# A nanobody against Staphylococcus ComK

The starting design was a 119-residue nanobody that lay against the Staphylococcus competence protein ComK mainly through its CDR3 loop.

Target sequence: MKVFLESRHLSLTLQTKQAKHLLKIRKLVPIFINSDITLFPIKPQRSPIQYYINAIPITGLKSKGTQTIIYFENATYITVNAPYLFIHKKWQESLTLSHHST

Starting nanobody, numbered sequentially: QVKLQESGGGLVQPGESLTLSCAVSVRLSPFNTLGWYRQAPGKQREMVASIDNSGKTDYLDSVKGRFTVSRDNTKNTVKLQMNSLKPEDTAIYYCNALQKGPYYIPFYWGQGTQVTVSS

In silico complex, binder last:
């Protein structure tokens, strides 16, 4: 993520510090980029894949056992190895950050 | 699905060279950034080198001029040439791939390969 943000001339340290203060959280902190993009991290256990999810185009969530289905615009979706309540919390944190930052 | 496998690690003397290779199970063209991270015992994982789609490279300051990252789109491999190795370069080295999508960004990681530079 740091390299990705630096390629866009953004500071991960600054973005993270501001979001931690606003959201009162210490880890897995959402990242504001612009009005169309606010990313939240998920770190599935025992997975070689880490995802950053754009909260802005999310249209809904569905629980699937221990997994969550994340729906986006245009009938696009992804299934992630994370509990529904965790994803819902990260989605709401990201919307709060986006609203505050725009 | 997407799998990254590192190889080429080992034990070397100070001043020696190693070449790390990362085999990617798919074509490289979808990935915006490919690179190498390392983690020494008791330390956080840090970026060592990256290469983007345009061939632009970036390096950790302490390895600049000694390490070279490259990609081979024909063989679906990413390489790290490590020259003038120092004991401080001792770590597990991880291959990393980032694919930008419109709604989410998957970051793919390899299992790592150990590099040990004797003191």
């Amino acid at each position: 993520m740091k390299v990705f943000l630096e390629s866009r001339h953004l500071s991960l340290t600054l973005q993270t510090k501001q979001a931690k203060h606003l959201l009162k959280i210490r880890k897995l902190v959402p990242i504001f980029i612009n009005s169309d993009i606010t990313l939240f991290p998920i770190k599935p256990q025992r997975s070689p894949i880490q995802y950053y999810i754009n909260a802005i185009p999310i249209t809904g969530l569905k629980s699937k056992g221990t997994q969550t289905i994340i729906y986006f615009e245009n009938a696009t979706y992804i299934t992630v190895n994370a509990p529904y309540l965790f994803i819902h919390k990260k989605w709401q944190e990201s919307l709060t950050l986006s609203h505050h930052s725009t | 699905q997407v799998k990254l496998q590192e190889s080429g690690g080992g034990l070397v003397q100070p001043g020696e060279s190693l070449t790390l290779s990362c085999a990617v199970s798919v074509r490289l063209s979808p990935f915006n950034t490919l690179g190498w991270y390392r983690q020494a015992p008791g330390k956080q994982r840090e970026m060592v080198a990256s290469i983007d789609n345009s061939g632009k490279t970036d390096y950790l300051d302490s390895v600049k001029g000694r390490f070279t990252v490259s990609r081979d789109n024909t063989k679906n491999t990413v390489k790290l040439q490590m020259n003038s190795l120092k004991p401080e370069d001792t770590a597990i080295y991880y291959c990393n791939a980032l694919q930008k999508g419109p709604y989410y960004i998957p970051f793919y990681w390899g299992q790592g390969t150990q590099v040990t530079v004797s003191s």

Binder residues Y103, I105, F107 and W109 made backbone hydrogen bonds to the target's N54, Y52, Q50 and P48, like an added β-strand. The binder's Y103 and Y104 covered a largely hydrophobic patch around the target's F72, while its L98, K100 and I105 met F4 on a target helix.

All structures and changes in binding described here were computed, and none was confirmed by measurement. Each trial mutated the incumbent, the leading design at that point, and was judged against it.

## Position 104 and the hydrophobic patch

With S50G/Y104R installed in trial 1, the nanobody was predicted to be a far inferior binder. Its S50 had only grazed the target's V3, whereas Y104 had rested against the target's Y51, I53, F72 and I78. The variant could not be placed reliably, and either mutation might have been responsible.

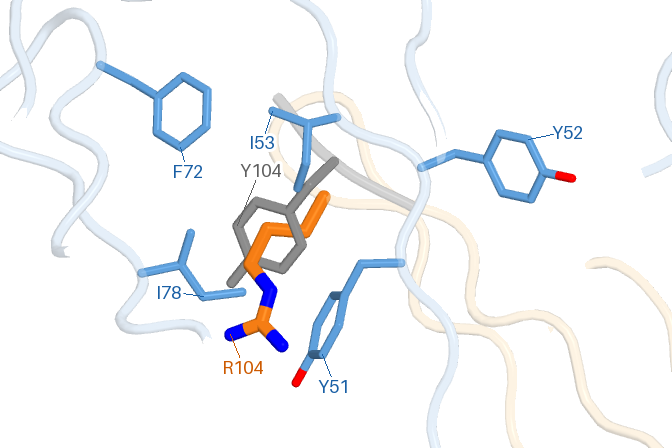
Y104R overlaid on the earlier pose near target Y51, I53, F72 and I78, with the old side chain gray, the new one orange and target residues blue. Only one of the repeated predictions is pictured each time, with dashes for its possible hydrogen bonds; the text goes by what most predictions agree on, which may be fewer bonds.

In trial 2, the L98E/Y104I variant's modelled grip was far looser, again without a dependable pose. A charge replaced the leucine beside the target's F4, and a short branched chain replaced the ring at 104, plausibly disturbing two hydrophobic contacts at once.

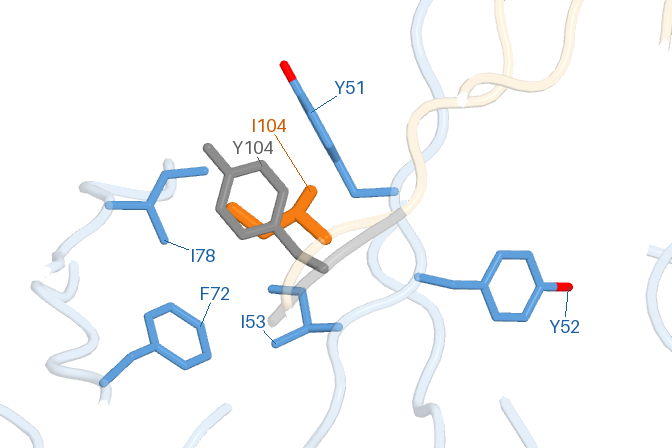
Y104I beside target Y51, I53, F72 and I78.

In trial 3, Y104R alone was predicted to weaken binding severely. No reliable pose emerged, so this mutation could account for trial 1 by itself. In this design, a flexible, charged chain apparently could not replace the ring's contacts.

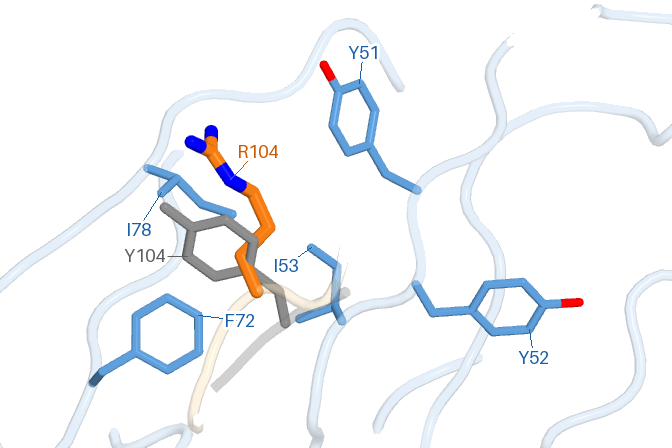
Y104R beside target Y51, I53, F72 and I78.

## The CDR3 strand and position 103

Trial 4, Y104M/I105Y/F107Q, strengthened the computed interaction and became the incumbent. M104 kept only the target's Y51, Y105 traded the target's F4 for L39 and Y52, and Q107 exchanged a ring's packing for a hydrogen bond to the target's I49 backbone. The backbone bonds at 105 and 107 survived. The pose shifted, taking the binder's D58 from the like-charged target E6 to S11 and L12. No single mutation could be credited.

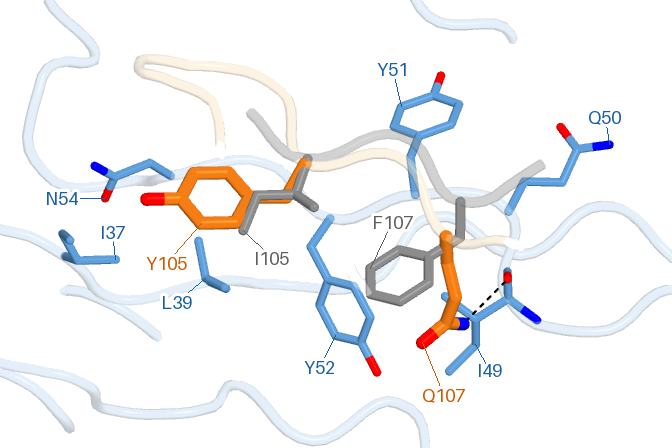
F107Q and I105Y with target L39, I49, Q50 and Y52.

With Y59S/Y103W, trial 5 gave a much poorer predicted binder. W103 kept the tyrosine's contacts with the target's N54, P57, F72 and T76, while S59 lost a marginal touch on the target's T13. The pose moved and the binder's D58 returned toward the target's E6, which may have mattered more than either local change.

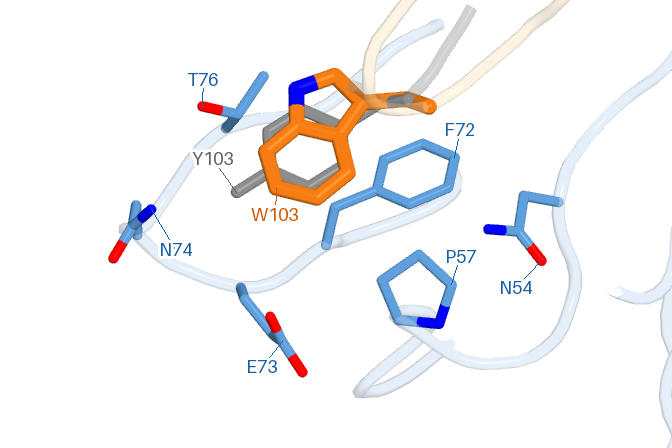
Y103W with target N54, P57, F72 and T76.

In trial 6, the K100A/Y103F/Q107F variant's computed hold was much weaker, and its position was uncertain. K100 had lacked a steady contact, Y103 stood to lose only its hydroxyl, and phenylalanine at 107 could not supply glutamine's side-chain hydrogen bond. Their separate effects were unresolved.

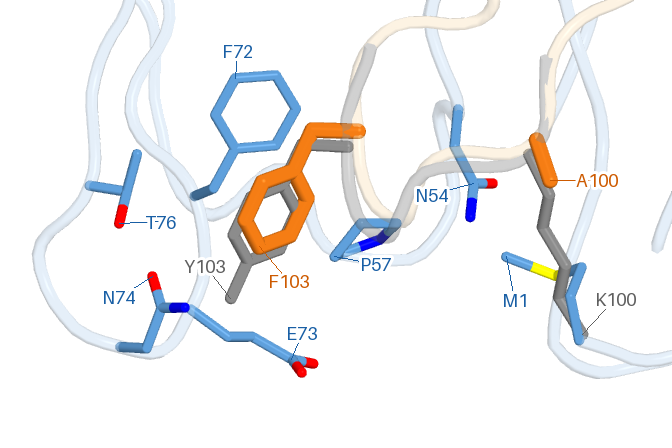
Y103F and K100A with target M1, N54, P57 and F72.

In trial 7, K56I/L98W/Y103E/Y105S was predicted to weaken binding greatly, leaving no trustworthy pose. K56 had been peripheral, but L98 and Y105 had both leaned on the target's Y52, and Y103 on its P57, F72 and T76. Replacing two rings with smaller polar groups probably sacrificed hydrophobic burial.

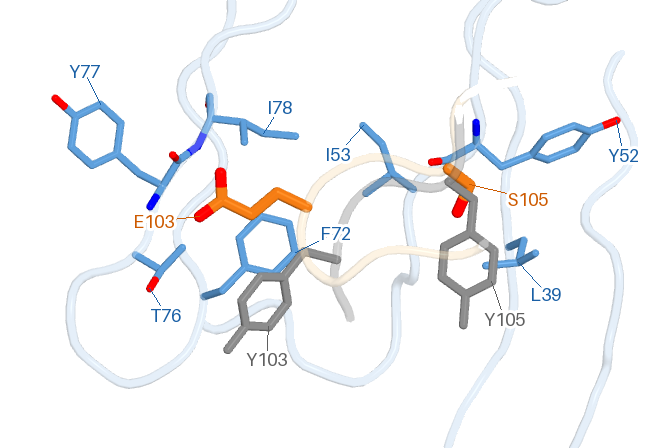
Y103E and Y105S overlaid on the earlier pose near target L39, Y52, F72 and T76.

Trial 8, Y103F alone, weakened the modelled interaction. Phenylalanine retained all of the tyrosine's contacts, so local packing did not explain the result. The pose shifted, however, and the binder's D58 again left the target's S11 and L12 for the vicinity of E6.

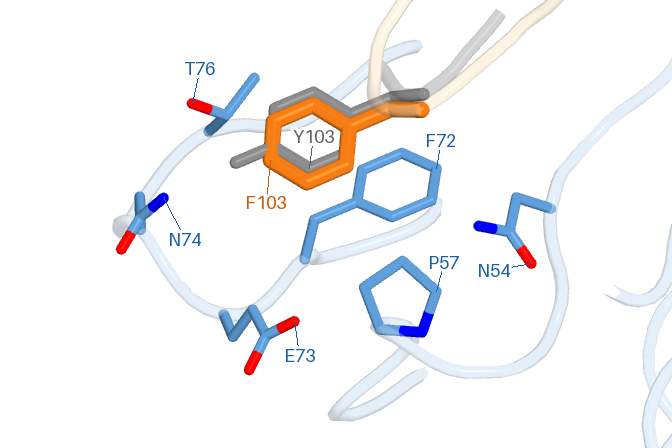
Y103F with target N54, P57, F72 and T76.

With Y103F/M104Y/Y105I/P106V, trial 9 produced a superior predicted binder and a new incumbent. F103 stayed against the target's P57 and F72, Y104 reached its I53 and I78, I105 regained F4, and V106 settled against Y51, which proline had only brushed. In the shifted pose, D58 lost its contacts, but the binder's Y108 recovered the target's I49 and its W109 hydrogen-bonded to P48 and Q50. Y103F, unfavorable alone, was thus acceptable with different neighbors.

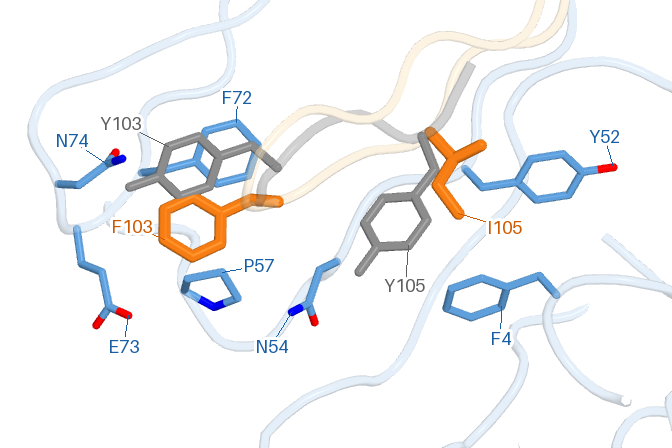
Y103F and Y105I with target F4, Y52, P57 and F72.

## The helix face and the flanks of the strand

In trial 10, the K100A variant's predicted grip was tighter, and it became the incumbent. The lysine had made no steady contact, whereas alanine touched the target's F4. The binder's L98 also regained F4, and its P102 backbone bonded to the target's N54. Removing a long, charged chain probably let the loop sit closer.

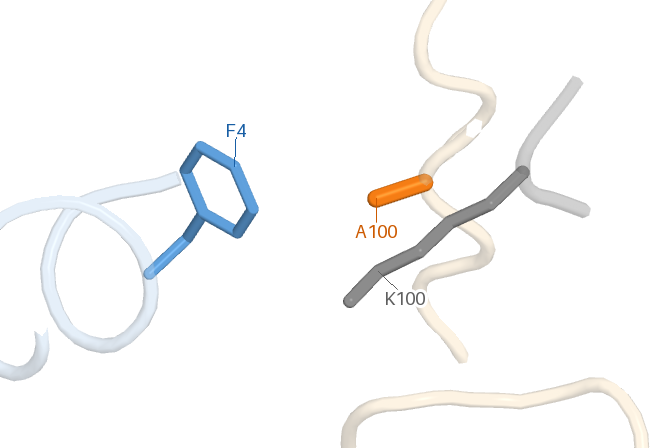
K100A beside target F4.

In trial 11, T33E/Y104P/Y108V was predicted to weaken binding sharply, and no pose was dependable. T33 had no steady partner, but Y104 had covered the target's I53, F72 and I78, and Y108 its I49. Besides the loss of two rings, proline may have distorted the paired backbone.

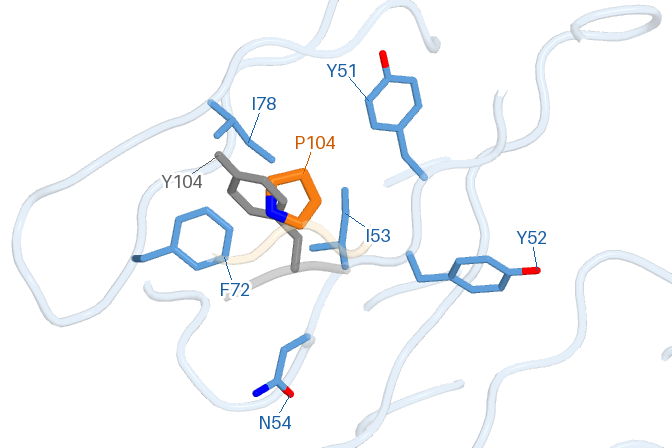
Y104P with target Y52, I53, F72 and I78.

Trial 12, L98E/Y104R/Y108N, left the computed interaction about the same and was not kept. E98 exchanged the target's F4 for a hydrogen bond to its M1 backbone, and N108 scarcely reached the target's I49. R104 still lay against the target's I53 and I78, presumably through its aliphatic stem. The penalty seen in trial 3 therefore appeared to depend on the surrounding sequence.

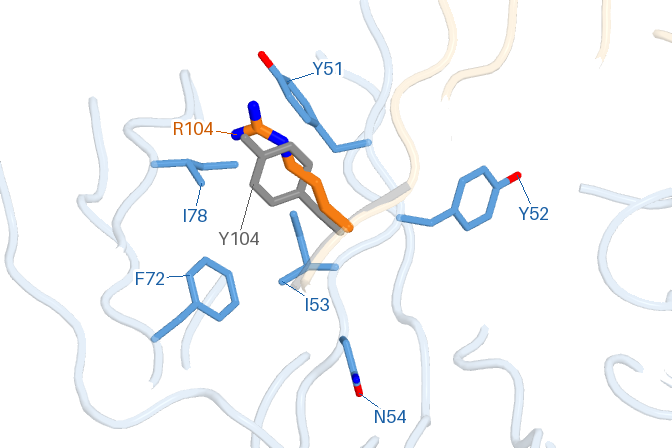
Y104R with target I53, F72 and I78.

With D58E, trial 13 gave an equivalent predicted binder, and the incumbent stayed. Aspartate had sat near the target's E6, whereas glutamate made no steady contact. Relieving that repulsion apparently mattered little here.

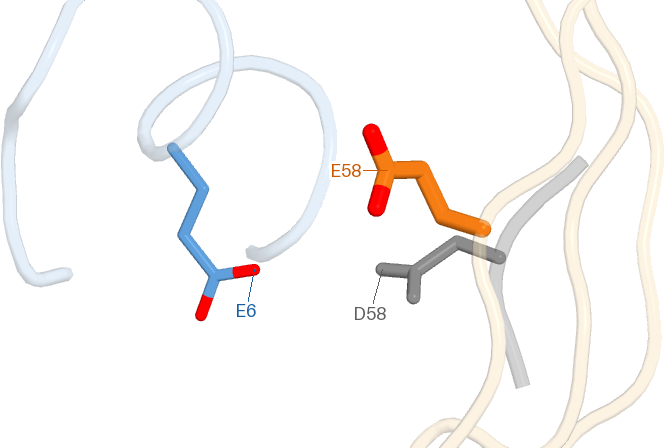
D58E beside target E6.

## The aromatic pair and the CDR2 edge

In trial 14, the F103I variant's modelled grip was looser. Isoleucine kept the backbone bond to the target's N54 and contact with P57 and F72, but lost E73 and T76. The neighboring binder residue Y104 also lost the target's F72. Hydrophobicity without the ring's reach seemed insufficient.

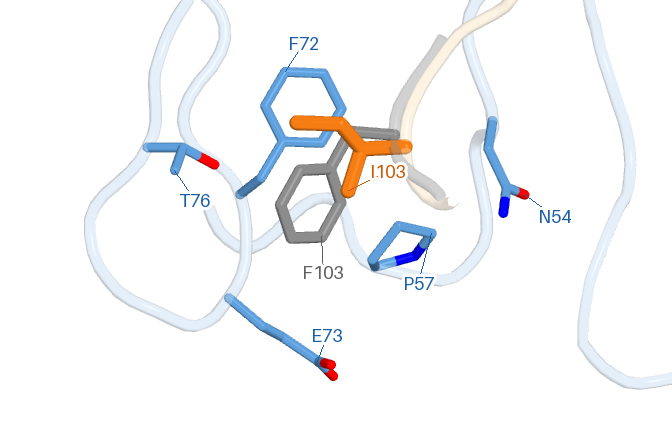
F103I with target P57, F72, E73 and T76.

In trial 15, S50D/Y104N/V106N was predicted to weaken binding drastically, with no credible placement. S50 had skimmed the target's V3, Y104 had covered its I53, F72 and I78, and V106 its Y51. All three replacements put strongly polar groups by hydrophobic surfaces, where shedding water was probably costly.

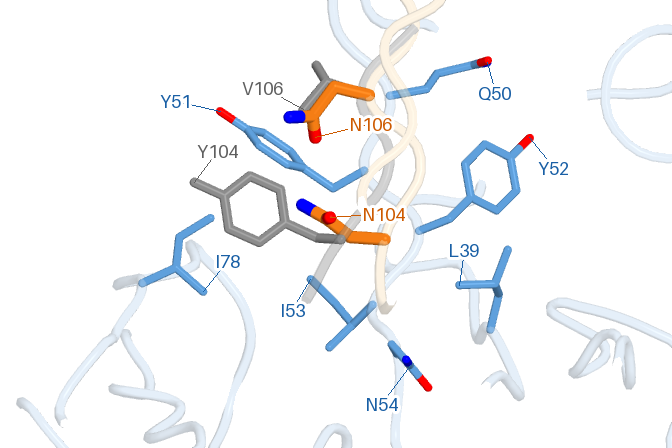
Y104N and V106N overlaid on the earlier pose near target Y51, I53 and I78.

Trial 16, G101L/Y104W, strengthened the predicted interaction and became the incumbent. Tryptophan kept the target's I53, F72 and I78 and added T76 and Y77, although the binder's P102 lost its bond to the target's N54. Neither glycine nor leucine at 101 made steady contact. The broader ring was the likelier cause, but it was never tested alone.

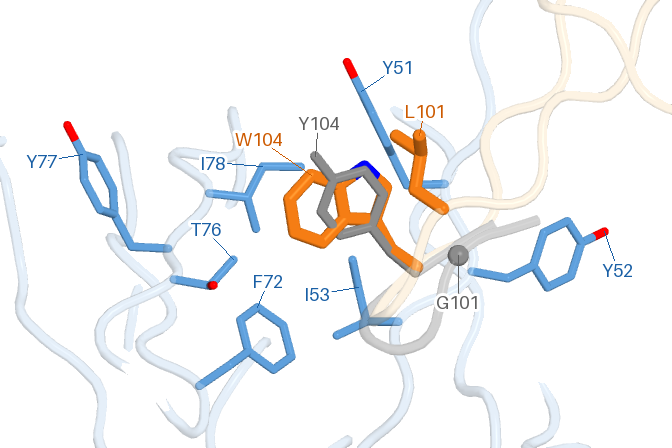
Y104W and G101L with target I53, F72, T76, Y77 and I78.

With S50T, trial 17 yielded a comparable predicted binder, which was not carried forward. Threonine, like serine, only grazed the target's V3, so its extra methyl group apparently found little to bury.

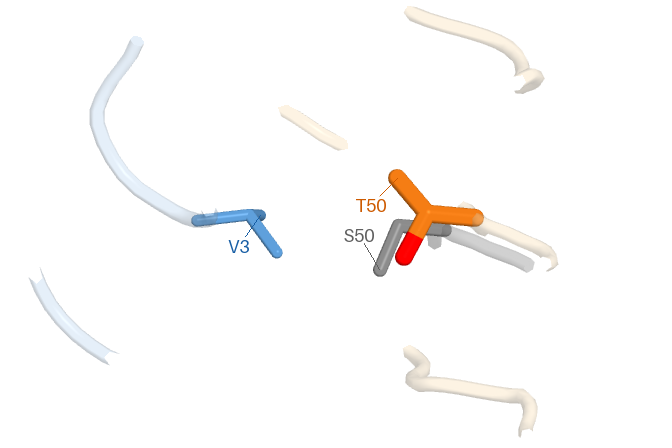
S50T beside target V3.

In trial 18, the D58T/L98F/F103D/Q107A variant's computed hold was far looser, and the incumbent stood. T58 removed the charge near the target's E6, F98 added contact with its M1, and D103 hydrogen-bonded to its N74 and T76. However, D103 also placed a carboxylate against the target's P57 and F72, while A107 gave up glutamine's side-chain contacts with M1, Q50 and Y52. These costs presumably outweighed the gains.

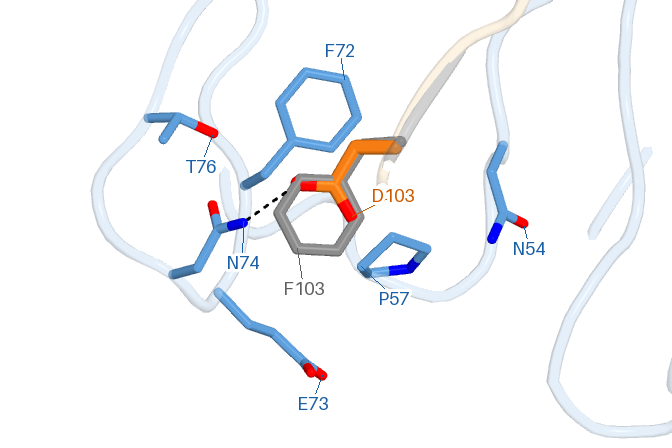
F103D with target P57, F72, N74 and T76.

## What ComK wants from a binder

The best design came from trial 16 and was predicted to bind far better than the start, with a confidently modelled interface. It carried K100A/G101L/Y103F/Y104W/P106V/F107Q.

Final nanobody: QVKLQESGGGLVQPGESLTLSCAVSVRLSPFNTLGWYRQAPGKQREMVASIDNSGKTDYLDSVKGRFTVSRDNTKNTVKLQMNSLKPEDTAIYYCNALQALPFWIVQYWGQGTQVTVSS

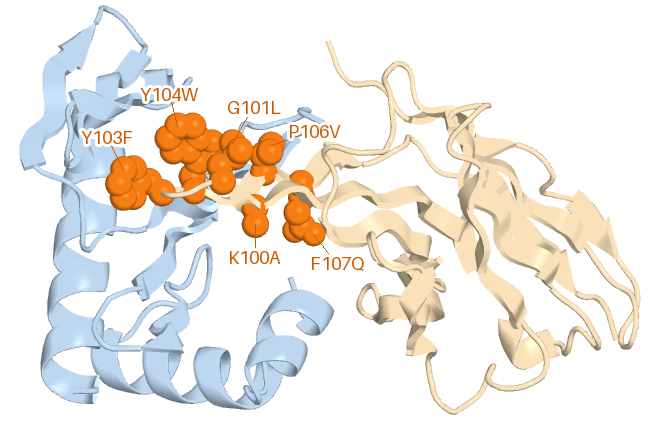
The final complex, with the target pale blue, the binder pale orange and side chains that differ from the start as orange spheres.

The predictions favored a strand whose backbone at binder positions 103, 105, 107 and 109 pairs with the target's N54, Y52, Q50 and P48. Along it, they favored a single aromatic ring at 103 against the target's P57, F72 and T76, and a broad one at 104 across its I53, F72, Y77 and I78.

The best model also used hydrophobic side chains at binder positions 98 and 105 for the target's F4, valine at 106 for its Y51, and glutamine at 107 to hydrogen-bond with its M1 and Q50, though none of these was tested singly. Alanine was preferred to lysine at 100, while conservative changes at 50 and 58 made little difference.

The predictions argued against a shorter side chain at 103 and, from combined mutations, against acids there or proline and small polar residues at 104. Arginine at 104 was tolerated in only one setting, so a substitution should be reassessed whenever its neighbors change.